# Shaping a nanobody against human GVINP1

The target is a portion of human interferon-induced very large GTPase 1 (GVINP1). The site considered here combines helices, strands and a short loop, and carries both hydrophobic and charged side chains.

Target sequence: DKRLFVLSILGLQSSGKSTVLNALFGLQFTVSAGKCTQGAYMQLLKVEETFTEELGFDFVLAVDTEGLRAPEHSNKSKDRDNELVTFVIGLANLTLINIFGENPSEMQDILQIVVQAFLRMKQVKIFPSCLFVHQNVGEATATDQTMDGRRRLEQKLDEMAAIAAEQEQCLDVTCFSDVIRFDVNTHVYYFAHLWDGNPPMAPPNPRYSHNVQQLKSRILMTATQESRGNIMKISDVKSRVQ

Starting nanobody: QVQLQESGGGLVQPGSSLRLSCAASGFTFDYYGMHWVRQAPGKGPEWVSSISKSGGYTKYATSVKGRFSISRDNPSKTLYLQMNSLRPEDSAVYYCAAGFLYDSSGSPDYRGQGTQVTVSS

The two are predicted to dock like this:
Amino acid sequence: DKRLFVLSILGLQSSGKSTVLNALFGLQFTVSAGKCTQGAYMQLLKVEETFTEELGFDFVLAVDTEGLRAPEHSNKSKDRDNELVTFVIGLANLTLINIFGENPSEMQDILQIVVQAFLRMKQVKIFPSCLFVHQNVGEATATDQTMDGRRRLEQKLDEMAAIAAEQEQCLDVTCFSDVIRFDVNTHVYYFAHLWDGNPPMAPPNPRYSHNVQQLKSRILMTATQESRGNIMKISDVKSRVQ
Amino acid sequence: QVQLQESGGGLVQPGSSLRLSCAASGFTFDYYGMHWVRQAPGKGPEWVSSISKSGGYTKYATSVKGRFSISRDNPSKTLYLQMNSLRPEDSAVYYCAAGFLYDSSGSPDYRGQGTQVTVSS
């Protein structure tokens, strides 16, 4: 039976999640991927046979979600978003949280849902990994305060963890690092120029390509670490999805 | 920045040997499987050989099996290709590449600029 590393991406509708997955893996999710009944799309990627024994997995399951906060479901979308986020985070070994920094209110809501989902995973002793991909950080070059931006994000996540811990009655959680393994300096990636221009444009931009390469390296490192004890078989994943 | 710099190419006679090197930097070399790919003028890329991240597993294209040997030195972040019994059809630009999803229709994660190997009398 084949071993499977599950990678997912979460983010707002029209935030460029599929473009990031395409840049990372050359994926096209509209044709070959099956739509899951929970609003997720999945595609299976084969690992080169030469590498499977040392990596500890044979396939990567790439999971893309339909956008959060779908326009026609404003009030009910929070319950649906919560269910989708919880499902995807619970399924994946590594989840990329795609943040498009143009609406602070929507960003806060999405982050709160994500933090609550991770806290719920902790309560059932499922420990998925997470990376934040922050795109179009509002002219990042004009705010050469990326360290300050990281500190503000960390503070916000800590506040959200405290709120979620109170709501879930988790006495042992006071900050986001209590919820999951997280270091704001190594778990946050910034893509300042991803959306400068035509969203469907090919990713030959050298600066964009460099950031994608750094993210690819981190994903591979995480997958290698996960293969030592958390990798599921394909049959197990089919059970959980059903 | 990620850099893969190939070297060791040249003009040689049929039956000769060459050793190609690829110096890597800007990424965690030990986490990546590595490949050699070649491209002759007017042809598409041809996979030549792959080696796992530890060096314990290797694979070769049938056209080079028995003549070429891939190896790596992780402390020095260097990939090698020993090419023996060279033939005119081995003439190509040889590229070093990194990635674990290479064998399908996907591109490698990283590729160098290549080194020219020309085998002719």

Nothing here is measured in a lab: a model computes every structure and judges each change by its predicted interface. Numbering is sequential along each chain and follows no antibody scheme. Each round modifies the incumbent, the best design so far. The model cannot place the starting nanobody on the target with confidence.

## CDR2 and the middle of CDR3

Round 1. What does T58Q do in CDR2?

Prediction: The design ranks as poorly as the start, which remains the incumbent. Glutamine offers a longer polar side chain, but neither version has a reliable pose to interpret.

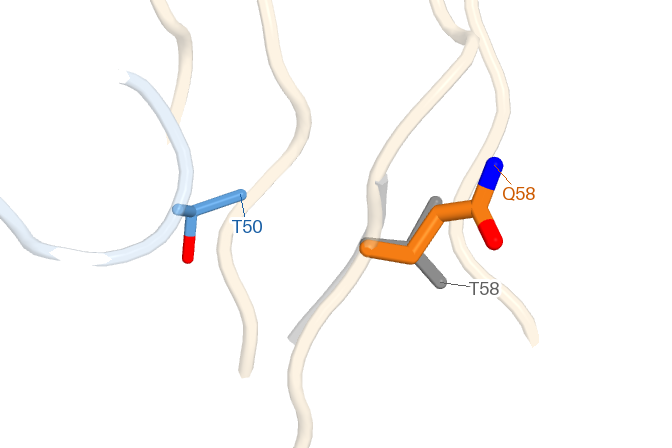
T58Q near target T50, with the old side chain gray, the new one orange and the target blue. Dashes in these pictures mark polar contacts in a single prediction; a bond that most other predictions lack is treated as absent in the text.

Round 2. What about L101D in CDR3?

Prediction: The poor ranking is unchanged, and the start stays. Trading a hydrophobic side chain for an acid leaves the placement uncertain.

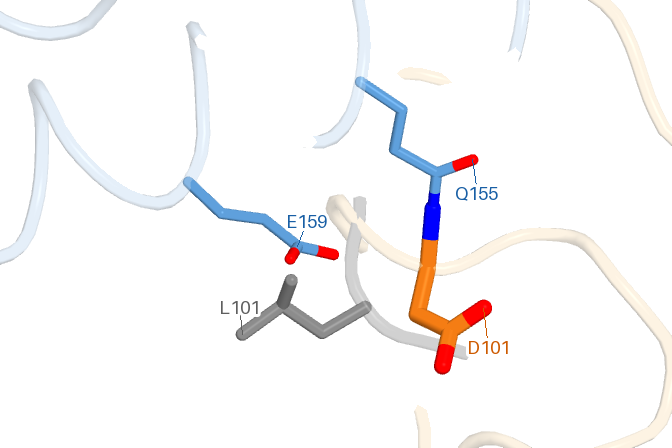
L101D with target Q155 and E159, the old binder overlaid on the new pose.

Round 3. How does F100I+L101M fare in the same loop?

Prediction: It ranks better and becomes the incumbent. A defined pose emerges in which binder I100 forms a backbone-to-backbone hydrogen bond with target E48 and nestles against F51, L55, F57 and L220. Binder M101 rests on target F25, L45 and V60. Both side chains suit these hydrophobic surroundings, though neither change can be credited alone.

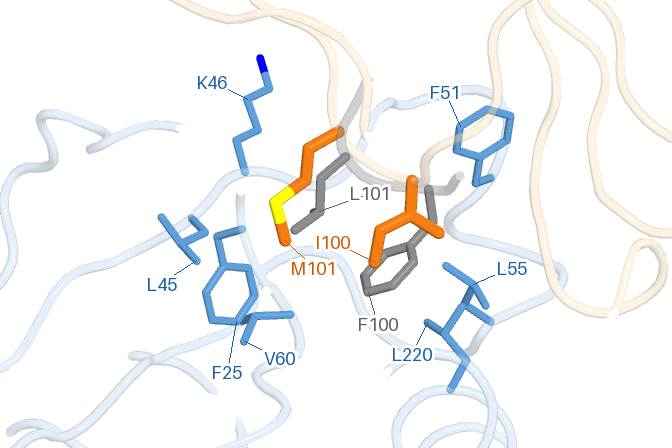
F100I+L101M among target F25, L45, K46, F51, L55, V60 and L220.

## Contacts across the three loops

Round 4. What follows from T28S+S50W+K59E, in CDR1 and CDR2?

Prediction: Predicted binding is reduced, and the changes are dropped. In the incumbent, binder T28 grazes target Q213 and S217, binder S50 lies against target T50 and F51, and binder K59 forms a salt bridge with target E49. The variant has no dependable placement. Tryptophan may be too bulky here, and the new glutamate may repel target E49.

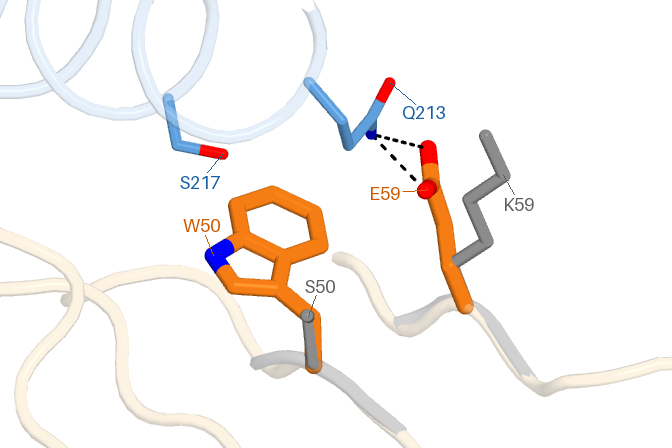
S50W+K59E with target Q213 and S217, the old binder overlaid on the new pose.

Round 5. How does G26T+Y31F+I100K+S107I compare, changing CDR1 and CDR3?

Prediction: It ranks worse, so the incumbent stands. Beforehand, binder G26 brushes target Q213, binder Y31 leans on target S217, L220 and M221, and binder S107 has no steady partner. Afterward the pose is uncertain. A charged lysine in the hydrophobic seat of I100 is a plausible cause, but it is not tested alone.

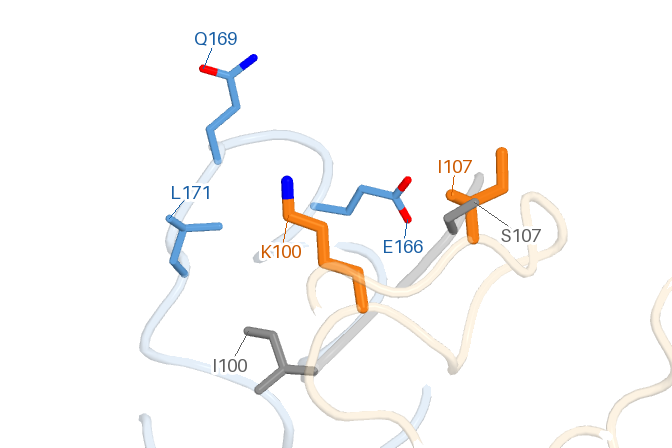
I100K+S107I with target E166, Q169 and L171, the old binder overlaid on the new pose.

Round 6. What comes of K59R+M101L+Y102T+S107H, in CDR2 and CDR3?

Prediction: Predicted affinity rises sharply, making this the incumbent. Where binder Y102 only skimmed target E48, T102 sits against K46 and E48 and hydrogen bonds to K46, backbone to backbone. Binder S105 also gains a hydrogen bond to that backbone. Threonine favors extended conformations, so it may help CDR3 pair with the target strand.

Binder R59 shifts the salt bridge from target E49 to E48 and hydrogen bonds to T50, which binder Y57 no longer touches. The restored L101 meets target L45 and V47, while H107 grazes target G26. The gain belongs to the whole set.

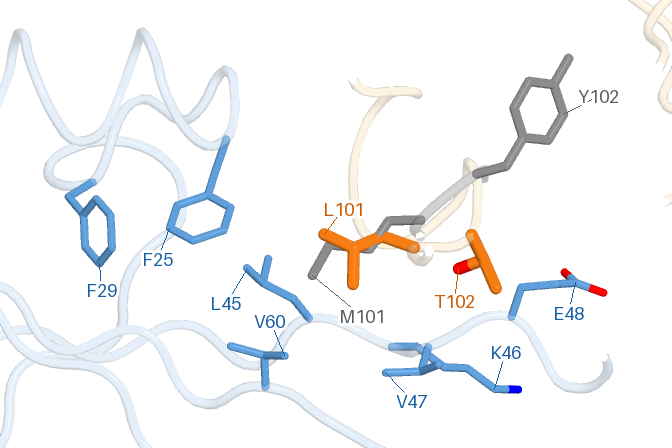
M101L+Y102T beside target F25, F29, L45, K46, V47, E48 and V60.

## The flanks of CDR3

Round 7. What does A98R+S104E+H107R do within CDR3?

Prediction: It is strongly disfavored by the calculation and discarded. Binder A98 and S104 had no steady contacts, and H107 only a faint one with target G26, yet the pose becomes unreliable. These contacts do not explain the loss.

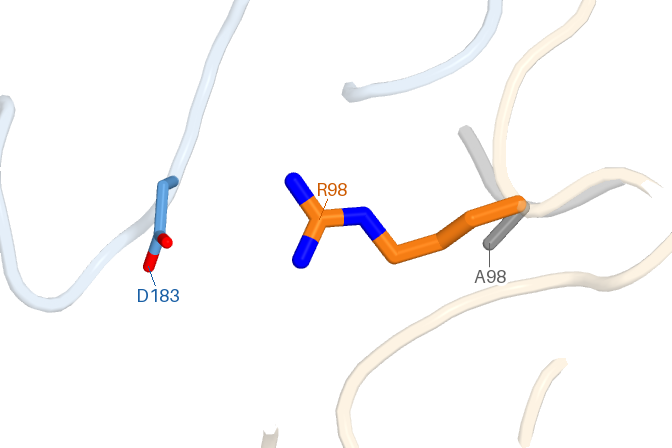
A98R with target D183, the old binder overlaid on the new pose.

Round 8. What happens with D30S+H107R, in CDR1 and CDR3?

Prediction: Predicted binding is essentially unchanged, and the incumbent stays. Binder position 30 has no steady contact either way, and the light touch at 107 moves from target G26 to F25. Binder I100 and D109 gain contact with target V47 and K216, respectively. Binder R59 loses its salt bridge and hydrogen bond, so these may be dispensable or offset by the gains.

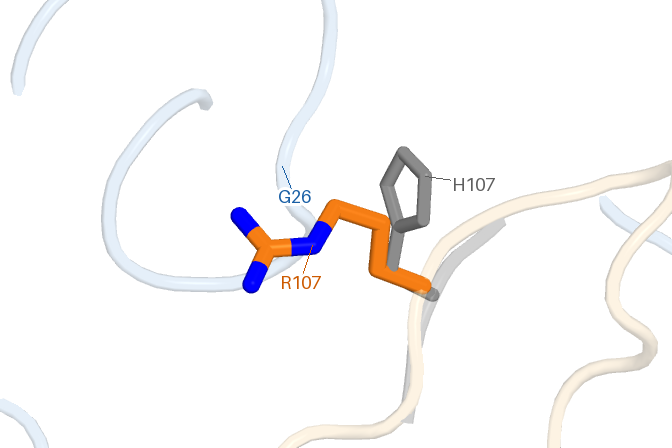
H107R near target G26.

Round 9. How does S69T+E89D+A98R+H107R fare, combining framework and CDR3 changes?

Prediction: Predicted affinity falls steeply, and nothing is kept. The model no longer settles on a pose. The framework changes are conservative and affect residues without steady target contacts, while H107R was tolerated in round 8. Suspicion therefore falls on A98R, shared with round 7, at least in this sequence context.

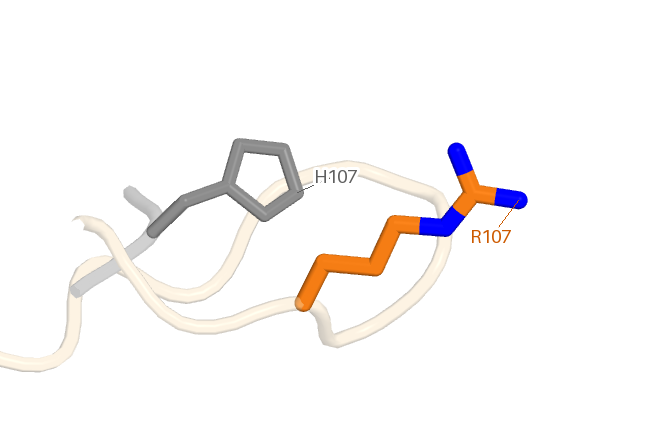
H107R with the old binder overlaid on the new pose and no target residue close enough to draw.

Round 10. What does P108F do alone in CDR3?

Prediction: It ranks about the same and is not adopted. Unlike the proline, which had no steady partner, binder F108 hydrogen bonds through its backbone to target Q28. Binder Q1, G26 and Y32 gain hydrogen bonds to target H210, Q213 and S217, respectively. However, binder Y31 loses its packing against target S217, as do binder S52 and K53 against target E54. The gains and losses may cancel.

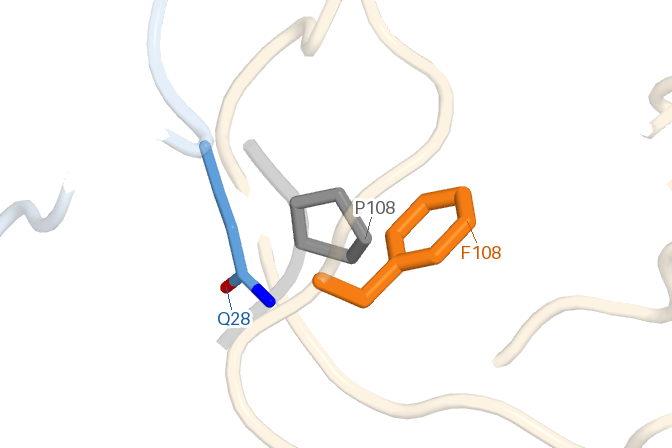
P108F near target Q28.

## Position 101 and the surrounding loops

Round 11. What is the effect of K53R+A98R+L101F, in CDR2 and CDR3?

Prediction: Predicted binding is about unchanged, leaving the incumbent in place. Binder F101 keeps leucine's contacts with target L45 and V47 and also reaches F25, K46 and V60. Binder R98 hydrogen bonds to target Q213 but lies near the like-charged K216. Binder R53 retains the backbone hydrogen bond to target E54 and adds a bond to that residue's backbone.

Elsewhere, binder Y32 meets target K216, but binder S50 and I100 part from target F51, and I100 from L55, possibly offsetting the gains. Notice that A98R is tolerated in this company.

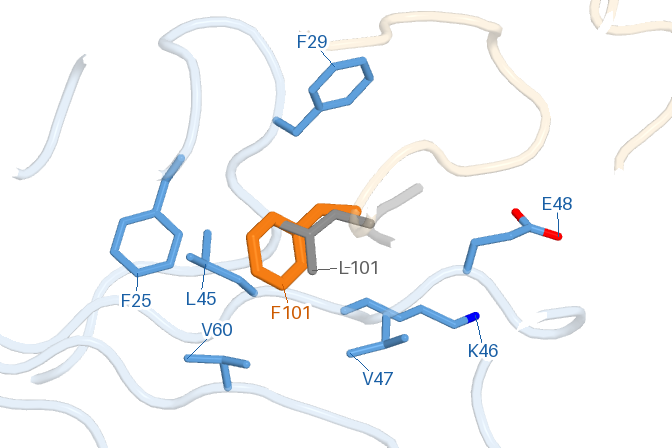
L101F among target F25, F29, L45, K46, V47, E48 and V60.

Round 12. How does A98R+L101F+H107R+P108F compare, all in CDR3?

Prediction: Predicted binding is improved, and this becomes the incumbent. R98 and F101 make the contacts seen in round 11, with the same losses at target F51 and L55, and binder Y32 gains a hydrogen bond to target S217. Neither R107 nor F108 holds a steady contact, so the advantage over round 11 is not clearly explained. They may act through the loop's shape.

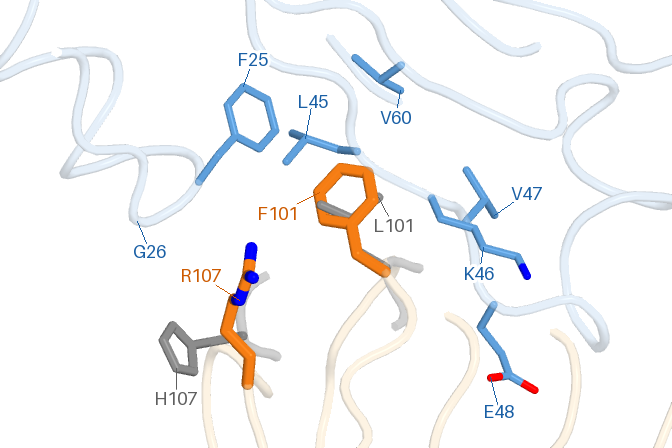
L101F+H107R with target F25, G26, L45, K46, V47, E48 and V60.

Round 13. What about T28E+D30S+S104E, in CDR1 and CDR3?

Prediction: The ranking hardly moves, and the incumbent stays. Binder T28 only brushed target S217, and none of the new residues engages the target steadily, which may explain why these charge changes are tolerated. Binder K53 gains contact with target L55 and binder Y57 with target T50, while T102 slips off target E48.

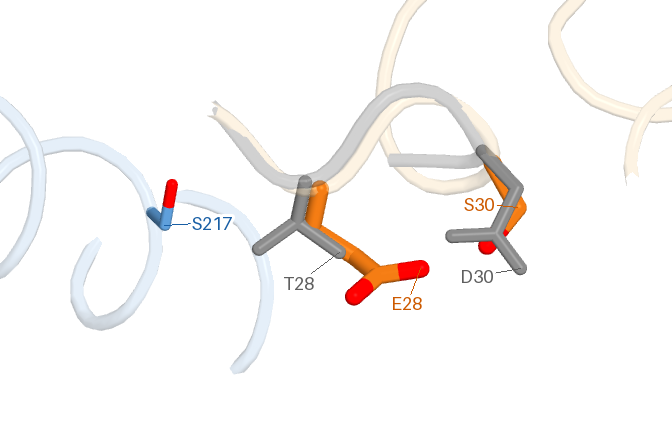
T28E+D30S near target S217.

Round 14. What does G26S+F101Y do in the same two loops?

Prediction: It ranks far worse and is rejected. Binder G26 had grazed target Q213, and F101 had lain against target F25, L45, K46, V47 and V60. Now no trustworthy pose remains. Burying tyrosine's hydroxyl in that largely hydrophobic patch may be costly. Losing glycine's flexibility could also matter, since round 5 replaced it too.

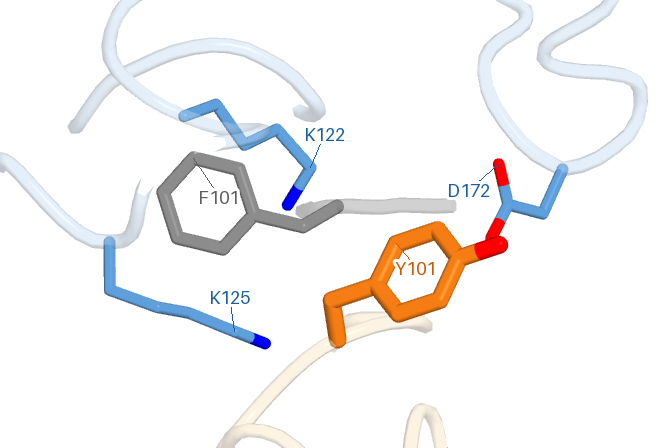
F101Y with target K122, K125 and D172, the old binder overlaid on the new pose.

## The interface as a whole

The best design comes from round 12 and carries K59R+A98R+F100I+L101F+Y102T+S107R+P108F. It ranks far better than the start, with a moderately confident predicted interface.

Final nanobody: QVQLQESGGGLVQPGSSLRLSCAASGFTFDYYGMHWVRQAPGKGPEWVSSISKSGGYTRYATSVKGRFSISRDNPSKTLYLQMNSLRPEDSAVYYCARGIFTDSSGRFDYRGQGTQVTVSS

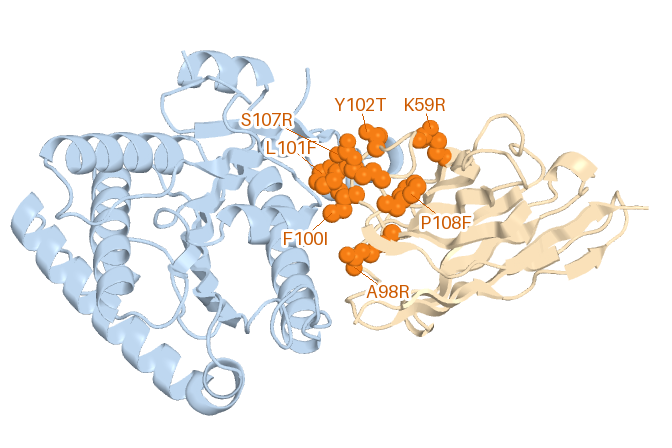
The final complex, with the target pale blue, the binder pale orange and side chains that differ from the start as orange spheres.

The predictions favor a CDR3 that pairs its backbone with target K46 and E48, here through T102 and I100. They favor hydrophobic side chains alongside that pairing: isoleucine at 100 against target L220, and phenylalanine at 101 against target F25, L45, V47 and V60, with leucine or methionine also accommodated at 101.

Around this core, the preferred design meets target E48 and E49 with a basic residue at 59, and target E54 with the small polar S52 and S54. Binder Y32 hydrogen bonds to target S217, binder R98 and Y110 to target Q213, and binder D109 forms a salt bridge with target K216.

Mostly on the evidence of combined changes, the predictions argue against charge at binder 100 or 101, tyrosine at 101, bulk at 50, an acid at 59 and replacing binder G26. Among the designs tried, they tolerate R98 only when F101 accompanies it.